Target, a DUF3168 domain-containing protein from Verrucomicrobiaceae: MDSIELLKWFVATVNAEGTLHELKGKIFPDVAQEGTDNPCLVYQLVSSVGEPTVDEGPARDGTLAYQIRIYGPSRKSANGLREAFRQKFEGMEPVAIGGGQIIEGSAWGELADTFDPGTKDYGALGVIEFHLRKR

Starting antibody Fv, numbered sequentially along each chain: VH: QVQLKQSGPGLVQPGGSLSITCTVSGFSRISSQDHWVRQSPGKGLEWLGVIIAENVVVYNTPFTSRLSINKDNSKSQVFFKMNSLQSNDTAIYYCAREVYYKKTIDIYWGQGTLVTVSA VL: DIQMTQSPVILSVSPGERVSFSCRASQSISKYLHWYQQRTNGSPRLLIKYAKTLESGIPSRFSGSGSGTDFTLSINSVESEDIADYYCQQDYKYPETFGAGTKLELK

Folding the sequences together gives this model.
């Protein structure tokens, strides 16, 4: 599956969601851009699984899982944004994206809260799985 | 400090194409997004779209088929192209840069480009 | 799409008077409402962001209030330089949308 088109859609979708407004311009792969103020969101691919066809041909279905790390200036801010993220993305309806792909659905799992005493960053973590199909 | 300078103005024949270059100066390497907005007597201020990253663009739905927004960070330029213009596309077209500073967000507007579509 | 309704269309006031501009959203936009000033032949100028936060360099006679669907911009003592059109704008959801504007003029 083509993760590039998924990520384009993901970044645009988070940036467009009013309940996630504080994350506009602050959505980063792997690590936050230096000098970024909280709140922000960091995503990282943690699993990419293709599902083979009956005939062992190229995979047309797949699951991509991303760790989502939402950082905020307080526990309320970080966890509130994680809840808004869950409300937007958990169990989503099918959506067409670029590259002839469809997101068939999604699954969400919350992970631990974190805190960095040096930076005073409150982290709210989770994993989002996207189930993809190529048309 | 941050300044946006737009190319133009333009006179376009019906069915023609519009291209505007927005050049940004006084900019540091801070996270930013570039919007395009037009202003006409009939529809007022109308948001056309935003480029979030070099390959991530969101268009206002009515313009999706005929609008292209691109940018070149190495040149600090944002490019706007719209095809199939008609008389109701006559407007002042603005670029605007939304900049995400540590504690605040600011937005800087270009001077505007008057585009006239005449028969 | 979220519709932004501004009223009144025109405000005519004398210098030194207090004036208020109304903006209503067709659905809740939380605090994500911004106010712009546009003088004749000028580009829009950000005045107030997030309903209440004064932009740097904007005189303290300007203030904003409201949340959800109803928002107000106020000038507590109008000056001649305040003659302009005033627009509200939401960026809570795409497409971003603007009100039709309120013209401030002096008597």
């Amino acid at each position: 599956m083509d993760s590039i088109e998924l990520l384009k859609w993901f970044v645009a979708t988070v940036n467009a969601e009013g309940t996630l407004h504080e994350l506009k311009g602050k959505i980063f792969p792997d690590v936050a851009q230096e000098g970024t103020d909280n709140p922000c969101l960091v995503y990282q691919l943690v699993s990419s699984v293709g599902e083979p066809t009956v005939d062992e041909g190229p995979a047309r279905d797949g699951t991509l899982a991303y760790q989502i790390r939402i950082y905020g200036p307080s526990r309320k801010s970080a966890n509130g944004l994680r809840e808004a993220f869950r409300q937007k993305f958990e169990g989503m309806e099918p959506v067409a994206i670029g590259g002839g792909q469809i997101i068939e659905g999604s699954a969400w799992g919350e992970l631990a809260d974190t805190f960095d005493p040096g930076t005073k960053d409150y982290g709210a973590l989770g994993v989002i799985e996207f189930h993809l199909r190529k048309r | 400090q941050v300044q946006l300078k737009q190319s133009g103005p333009g006179l376009v024949q019906p069915g023609g194409s519009l291209s505007i270059t927005c050049t940004v100066s006084g900019f540091s390497r801070i996270s930013s997004q570039d919007h395009w907005v037009r202003q006409s007597p009939g529809k007022g201020l109308e948001w056309l779209g935003v480029i979030i990253a070099e390959n991530v663009v969101v268009y206002n739905t009515p313009f999706t088929s005929r609008l292209s927004i691109n940018k070149d960070n190495s040149k600090s330029q944002v490019f706007f192209k719209m095809n199939s213009l008609q008389s109701n596309d006559t407007a002042i077209y603005y670029c605007a840069r939304e900049v995400y500073y540590k504690k605040t967000i600011d937005i800087y507007w270009g001077q505007g480009t008057l585009v006239t579509v005449s028969a | 799409d979220i519709q932004m309704t501004q009223s009144p269309v025109i405000l005519s006031v004398s210098p030194g008077e207090r004036v208020s501009f109304s903006c209503r959203a067709s659905q809740s936009i939380s605090k994500y409402l911004h106010w712009y000033q546009q003088r004749t032949n000028g580009s829009p100028r950000l005045l107030i962001k997030y309903a209440k936060t004064l932009e740097s360099g904007i005189p303290s006679r300007f203030s904003g209030s409201g949340s959800g669907t109803d928002f107000t911009l106020s000038i507590n003592s109008v000056e001649s330089e305040d003659i302009a059109d005033y627009y509200c704008q939401q960026d809570y959801k795409y497409p971003e949308t603007f009100g039709a504007g309120t013209k401030l003029e002096l008597k």

All structures and binding outcomes here are computed predictions, not laboratory measurements.

## Mutant 1: VH S31D, N55D, Y100F

VH Ser31 hydrogen-bonds to the backbone of target Gly25, VH Asn55 rests against target Lys8, and VH Tyr100 lies over target Lys24 and Gly25. What do S31D, N55D and Y100F do together?

Result: Predicted binding is stronger, and this mutant becomes the incumbent, the design on which further edits are made. Asp31 loses the hydrogen bond and only grazes target Gly25 and Gln33, while Asp55 and Phe100 keep their predecessors' contacts. A negative charge beside target Lys8 may help, but no edit can be credited alone.

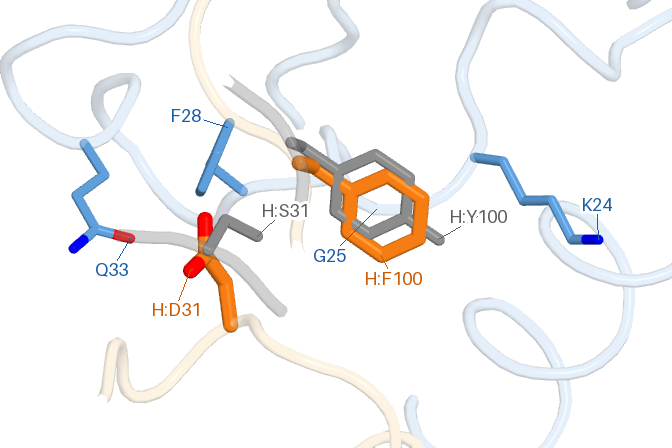
VH Y100F and S31D with target Lys24, Gly25, Phe28 and Gln33, showing old side chains in gray, new ones in orange and target residues in blue. Only one of the repeated predictions is pictured each time, with dashes for its possible hydrogen bonds; the text counts only contacts that most of the models share.

## Mutant 2: VL Y92V

VL Tyr92 sits against target Gly18, and their backbones share a hydrogen bond. How does the smaller, branched side chain of Y92V fare?

Result: The edit is expected to reduce affinity and is dropped. Val92 contacts target Gly18 and His21 but lacks the backbone bond, and VL Tyr94 trades packing for a hydrogen bond with target Asn15. Valine may hold the loop's backbone in a less suitable shape.

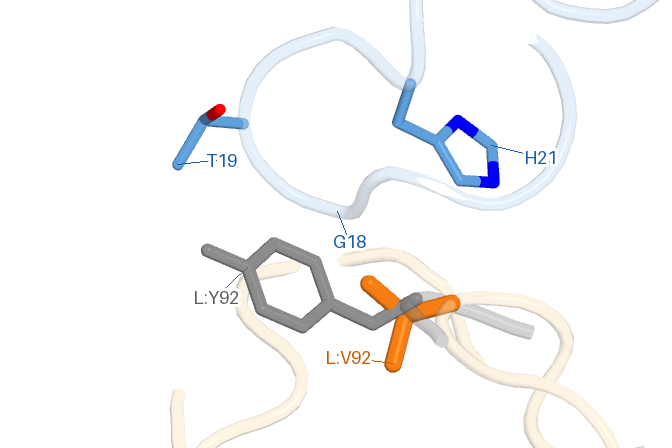
VL Y92V with target Gly18, Thr19 and His21.

## Mutant 3: VH A53N

VH Ala53 has no consistent contact with the target. What happens when A53N puts an amide there?

Result: The mutant takes over as incumbent, with stronger predicted binding. Asn53 only brushes target Val11, but VH Arg29 gains a hydrogen bond to the backbone of target Glu34. VH Asp31 also settles against target Gln33, and VH Val56 against target Val11. The benefit may therefore come indirectly, through how the loops sit.

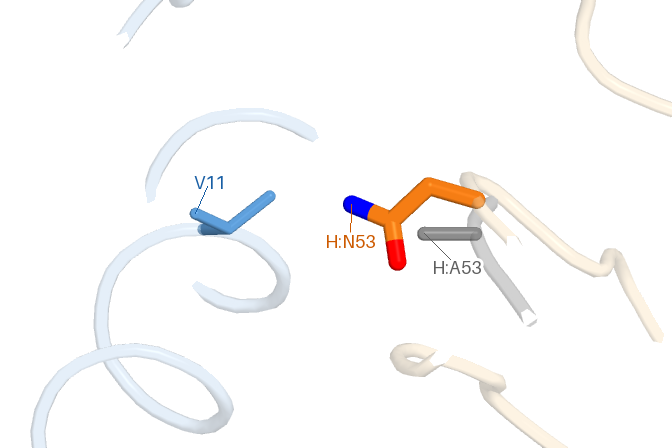
VH A53N with target Val11.

## Mutant 4: VH Y101K

VH Tyr101 makes only glancing contact with target Gly35. Does exchanging its ring for a positive charge, Y101K, matter?

Result: Predicted binding is about the same, so the incumbent stays. Lys101 skims target Lys26, while the contacts of VH Arg29 with target Glu34 and VH Asp31 with target Gln33 disappear. Neither side chain at position 101 seems to contribute much in this design.

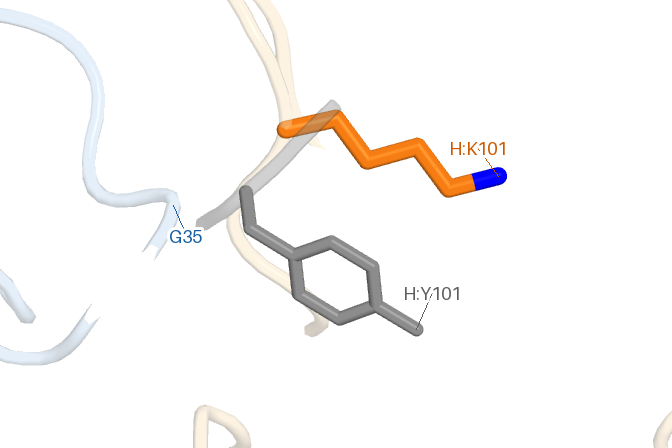
VH Y101K with target Gly35.

## Mutant 5: VL Y50F

VL Tyr50 lightly touches target His21. What follows when Y50F removes its hydroxyl?

Result: Expected affinity hardly moves, and the edit is not kept. Phe50 touches target His21 just as lightly, suggesting that the hydroxyl is dispensable. VH Val58 loses contact with target Ala12, and VL Tyr94 with target Lys24, at no evident cost.

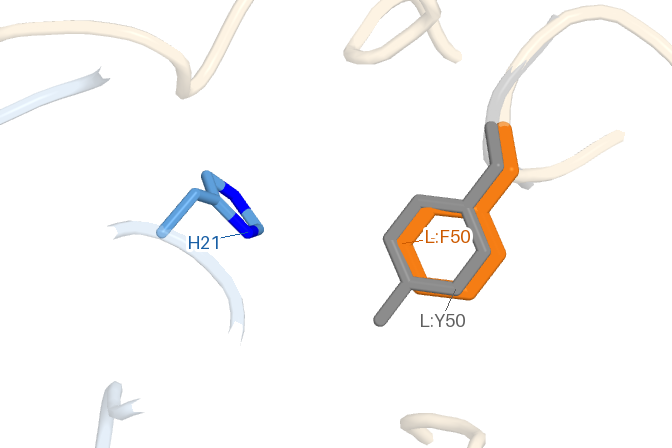
VL Y50F with target His21.

## Mutant 6: VL K93G

VL Lys93 grazes target Ala16 and Gly18. What is the effect of removing its side chain with K93G?

Result: The incumbent remains, as predicted binding is essentially unchanged. Gly93 still brushes target Ala16, though VL Tyr94 leaves target Lys24. The lysine side chain probably adds little to the interface.

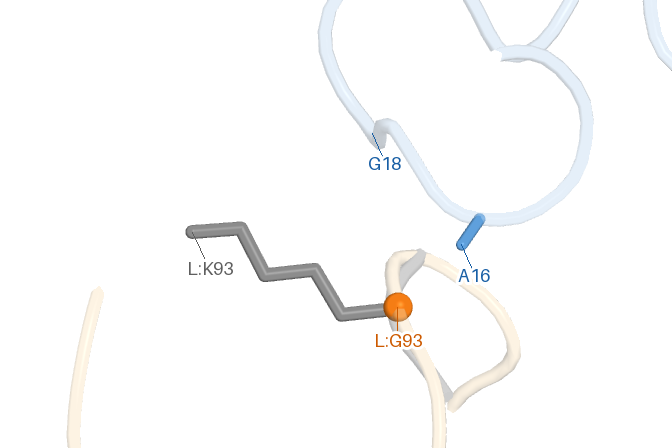
VL K93G with target Ala16 and Gly18.

## Mutant 7: VH R29N, Q33R, F100Y

VH Arg29 leans on target Gln33 and hydrogen-bonds to the backbone of target Glu34. VH Gln33 hydrogen-bonds to target Asn15, and VH Phe100 covers target Lys24, Gly25 and Lys26. How do R29N, Q33R and F100Y fare together?

Result: Predicted binding is far weaker, and the mutant is discarded. It cannot be placed reliably on the target, so no new contacts explain the loss. Shortening VH Arg29 or replacing VH Gln33 with a bulky cation could disrupt their hydrogen bonds, but these effects are not separated.

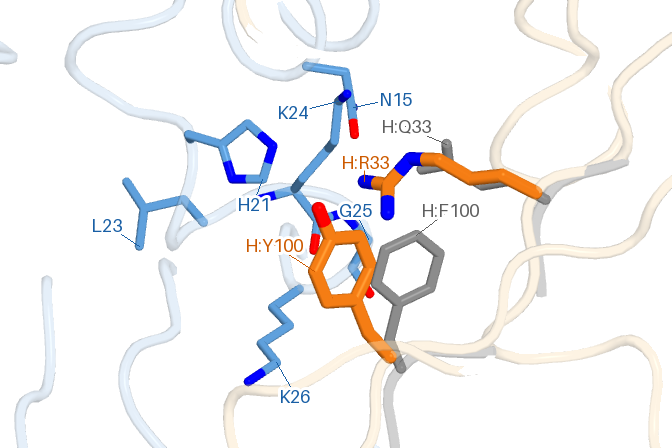
VH F100Y and Q33R, with the mutant laid onto the incumbent's pose beside target Asn15, His21 and Leu23 to Lys26.

## Mutant 8: VH F100E, VL D91E, VL Y94I

VH Phe100 covers target Lys24 to Lys26. VL Asp91 hydrogen-bonds to target His21 and Lys24 and forms a salt bridge with the latter. VL Tyr94 lies against target Asn15, Ala16 and Lys24. What do F100E, D91E and Y94I bring?

Result: These edits are expected to reduce affinity greatly, and none is kept. Glu100 forms a salt bridge with target Lys26, Glu91 retains bonds to target His21 and Lys24, and Ile94 reaches only target Ala16. VH Glu98 also pairs with target Lys24, while VH Arg29 loses its bond to target Glu34. Exposed salt bridges may be poor compensation for lost aromatic packing.

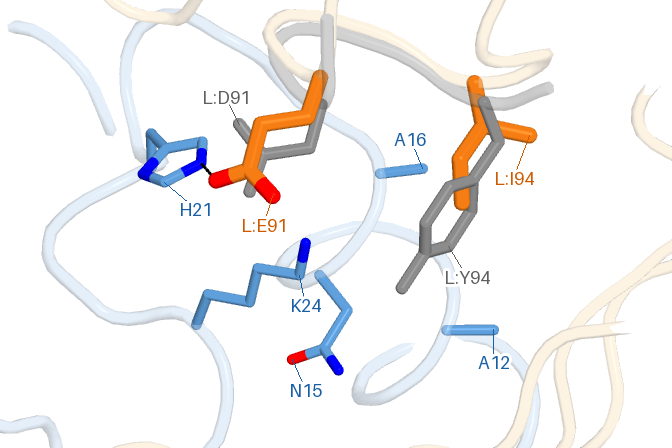
VL D91E and Y94I with target Ala12, Asn15, Ala16, His21 and Lys24.

## Mutant 9: VH F100T, VL D91L, VL Y94I

VH Phe100, VL Asp91 and VL Tyr94 all meet target Lys24, and Asp91 also holds target His21. What if they receive the uncharged replacements F100T, D91L and Y94I?

Result: Much weaker predicted binding leaves the incumbent in place. No dependable bound arrangement emerges, so contacts offer no explanation. Leucine cannot reproduce aspartate's polar side-chain bonds, and losing both rings may compound the problem.

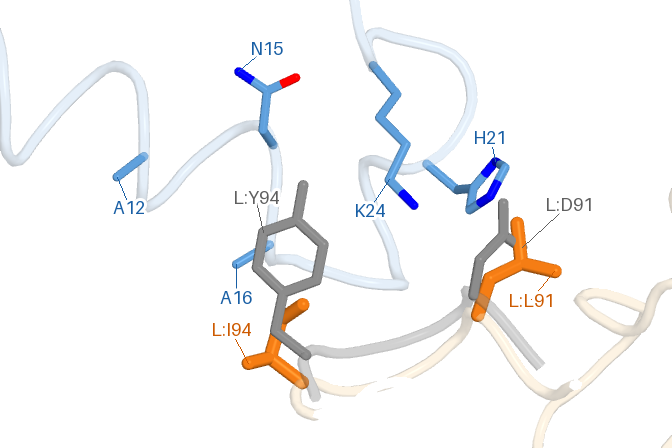
VL Y94I and D91L, with the mutant laid onto the incumbent's pose beside target Ala12, Asn15, Ala16, His21 and Lys24.

## Mutant 10: VL Y50R

VL Tyr50 just reaches target His21. Does the long, positive side chain of Y50R make a difference?

Result: Predicted affinity stays roughly level, and tyrosine is retained. Arg50 finds no lasting partner. VL Lys31 gains a salt bridge and VL Tyr32 a hydrogen bond with target Glu22, but some packing against target Ala12, Lys24 and Gln33 is lost. These shifts may cancel out.

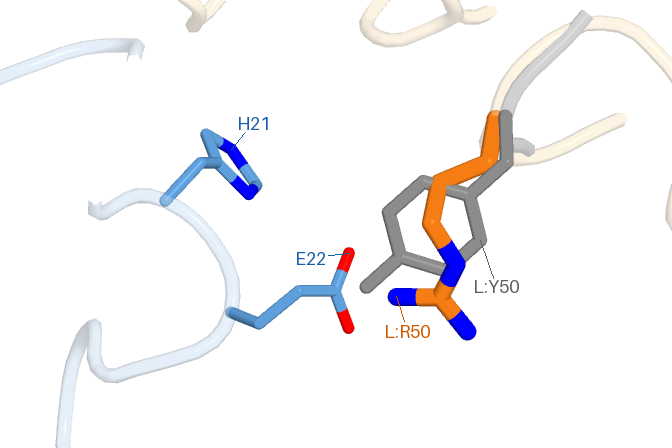
VL Y50R with target His21 and Glu22.

## Mutant 11: VH I30T, N53Q, F100Y

VH Ile30 rests on target Gln33, VH Asn53 brushes target Val11, and VH Phe100 covers target Lys24 to Lys26. What comes of combining I30T, N53Q and F100Y?

Result: The combination is expected to enhance affinity and becomes the incumbent. Thr30 hydrogen-bonds to target Gln33 and Gln53 to the backbone of target Ile27, while Tyr100 stays over target Lys24 and Gly25. VH Arg29 gains a hydrogen bond to target Thr36, as does the VH Lys103 backbone to target Asp37, although VL Asp91 loses its salt bridge. Threonine's hydroxyl and glutamine's longer reach plausibly help, but their individual shares are unknown.

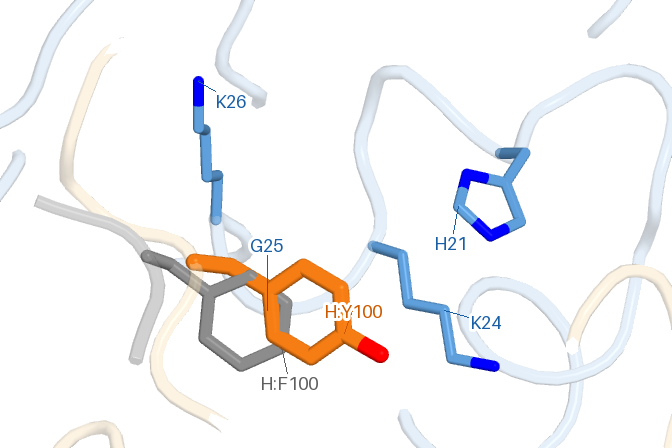
VH F100Y with target His21, Lys24, Gly25 and Lys26.

## Mutant 12: VH R29I, Y100H, Y101H

VH Arg29 now engages target Gln33, Glu34 and Thr36, and VH Tyr100 covers target Lys24 and Gly25. VH Tyr101 rests on target Thr36 and bonds backbone to backbone with target Asp37. How do R29I, Y100H and Y101H compare?

Result: Predicted binding is weaker, so the incumbent stands. His100 keeps the packing and adds a hydrogen bond to the backbone of target Lys24, but Ile29 and His101 make no stable contact. Loosening the hold on the target's Gln33 to Asp37 loop is a likely cause.

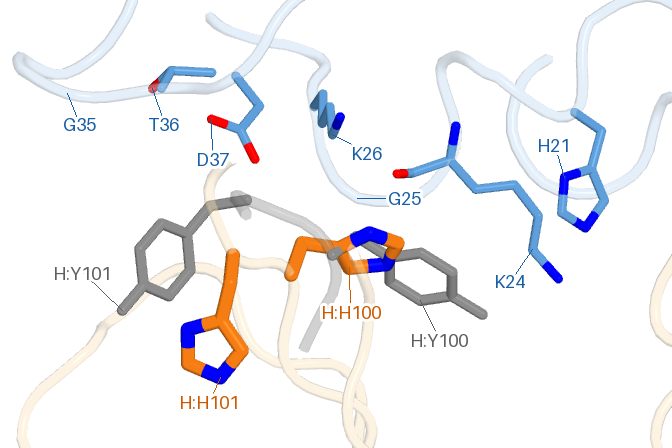
VH Y100H and Y101H with target His21, Lys24 to Lys26 and Gly35 to Asp37.

## Mutant 13: VH R29E

VH Arg29 lies against target Gln33 and hydrogen-bonds to the target's Thr36 and Glu34 backbone. What does reversing its charge with R29E do?

Result: A large drop in predicted affinity rules the edit out. Glu29 does not engage the target, and VH Tyr101 loses its backbone bond to target Asp37. Glutamate cannot donate arginine's hydrogen bonds and is probably repelled by this acidic loop, which would also fit the milder loss in the mutant carrying neutral Ile29.

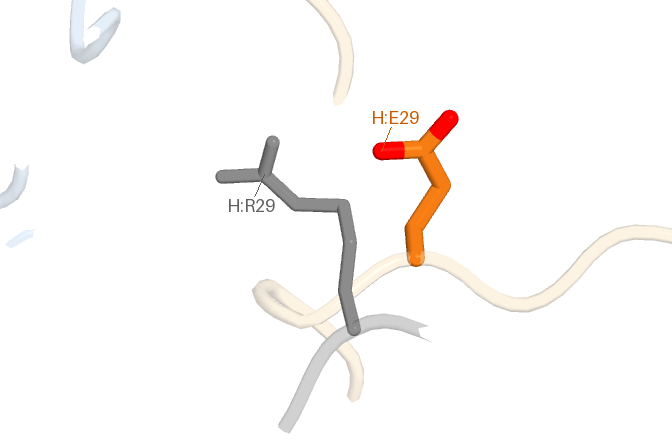
VH R29E, with the incumbent laid onto the mutant's pose and no target residue near enough to draw.

## Mutant 14: VH Y100H, VL D91S, VL Y94R

VH Tyr100 covers target Lys24 and Gly25, VL Asp91 hydrogen-bonds to target His21 and Lys24, and VL Tyr94 meets target Asn15, Ala16 and Lys24. What happens with Y100H, D91S and Y94R?

Result: Binding is predicted to be far weaker, and the edits are dropped. The antibody sits differently, with His100 against target Arg69, Arg94 against target Val46 and Ser91 without a partner. Removing an acid and adding a cation near target Lys24 may make the original site unfavorable.

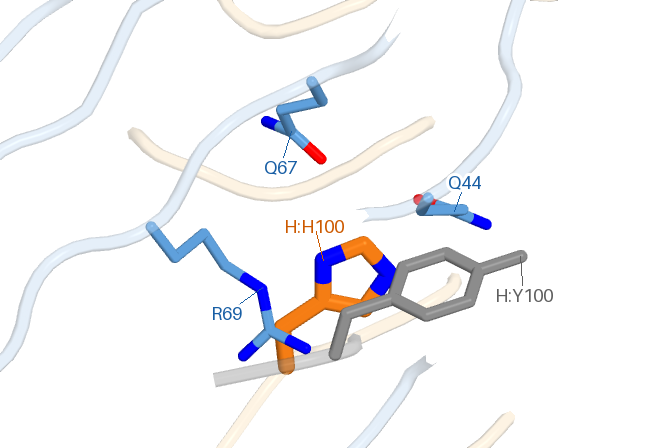
VH Y100H, with the incumbent laid onto the mutant's pose beside target Gln44, Gln67 and Arg69.

## What the predictions favor

The best design is mutant 11: VH: QVQLKQSGPGLVQPGGSLSITCTVSGFSRTDSQDHWVRQSPGKGLEWLGVIIQEDVVVYNTPFTSRLSINKDNSKSQVFFKMNSLQSNDTAIYYCAREVYYKKTIDIYWGQGTLVTVSA VL: DIQMTQSPVILSVSPGERVSFSCRASQSISKYLHWYQQRTNGSPRLLIKYAKTLESGIPSRFSGSGSGTDFTLSINSVESEDIADYYCQQDYKYPETFGAGTKLELK

It carries VH I30T, S31D, A53Q and N55D, with tyrosine restored at VH position 100 and VL unchanged. Its predicted binding is far stronger than the starting design's, and its interface is modelled with confidence.

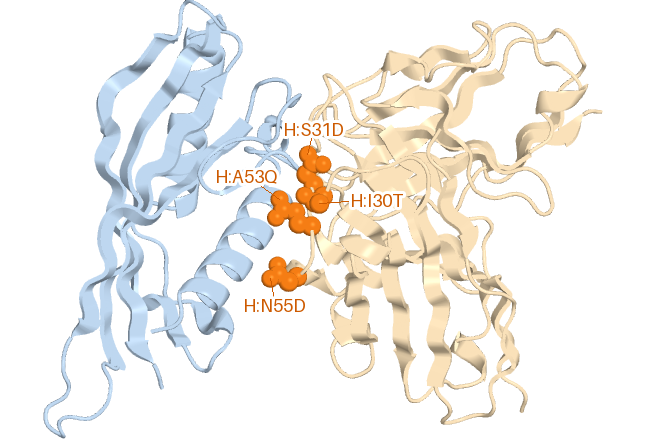
The final complex, with the target in pale blue, the binder in pale orange and side chains that differ from the start as orange spheres.

Along the target's Gln33 to Asp37 loop, the predictions favor a long, positive hydrogen-bond donor at VH position 29, supported by the small polar VH Thr30 and the backbones of VH Tyr101 and Lys103. Amides at VH positions 33 and 53 reach target Asn15 and the backbone of target Ile27. Hydrophobic VH Ile52, Val56 and Val58 line the target helix from Lys8 to Asn15, with acidic VH Asp55 beside that lysine.

Around target His21 and Lys24, the favored design combines acids, VL Asp91 and Glu96, with aromatic rings, VL Tyr32, VL Tyr94 and tyrosine or phenylalanine at VH position 100. This rests on modelled contacts and combined edits, whereas the preference for VL Tyr92 over valine beside target Gly18 comes from a single edit. VL positions 50 and 93 tolerate the replacements tried, without gain.

The predictions argue against an acid at VH position 29, valine at VL position 92, and replacing VL Asp91 together with the large rings at VH position 100 and VL position 94, even when new salt bridges form.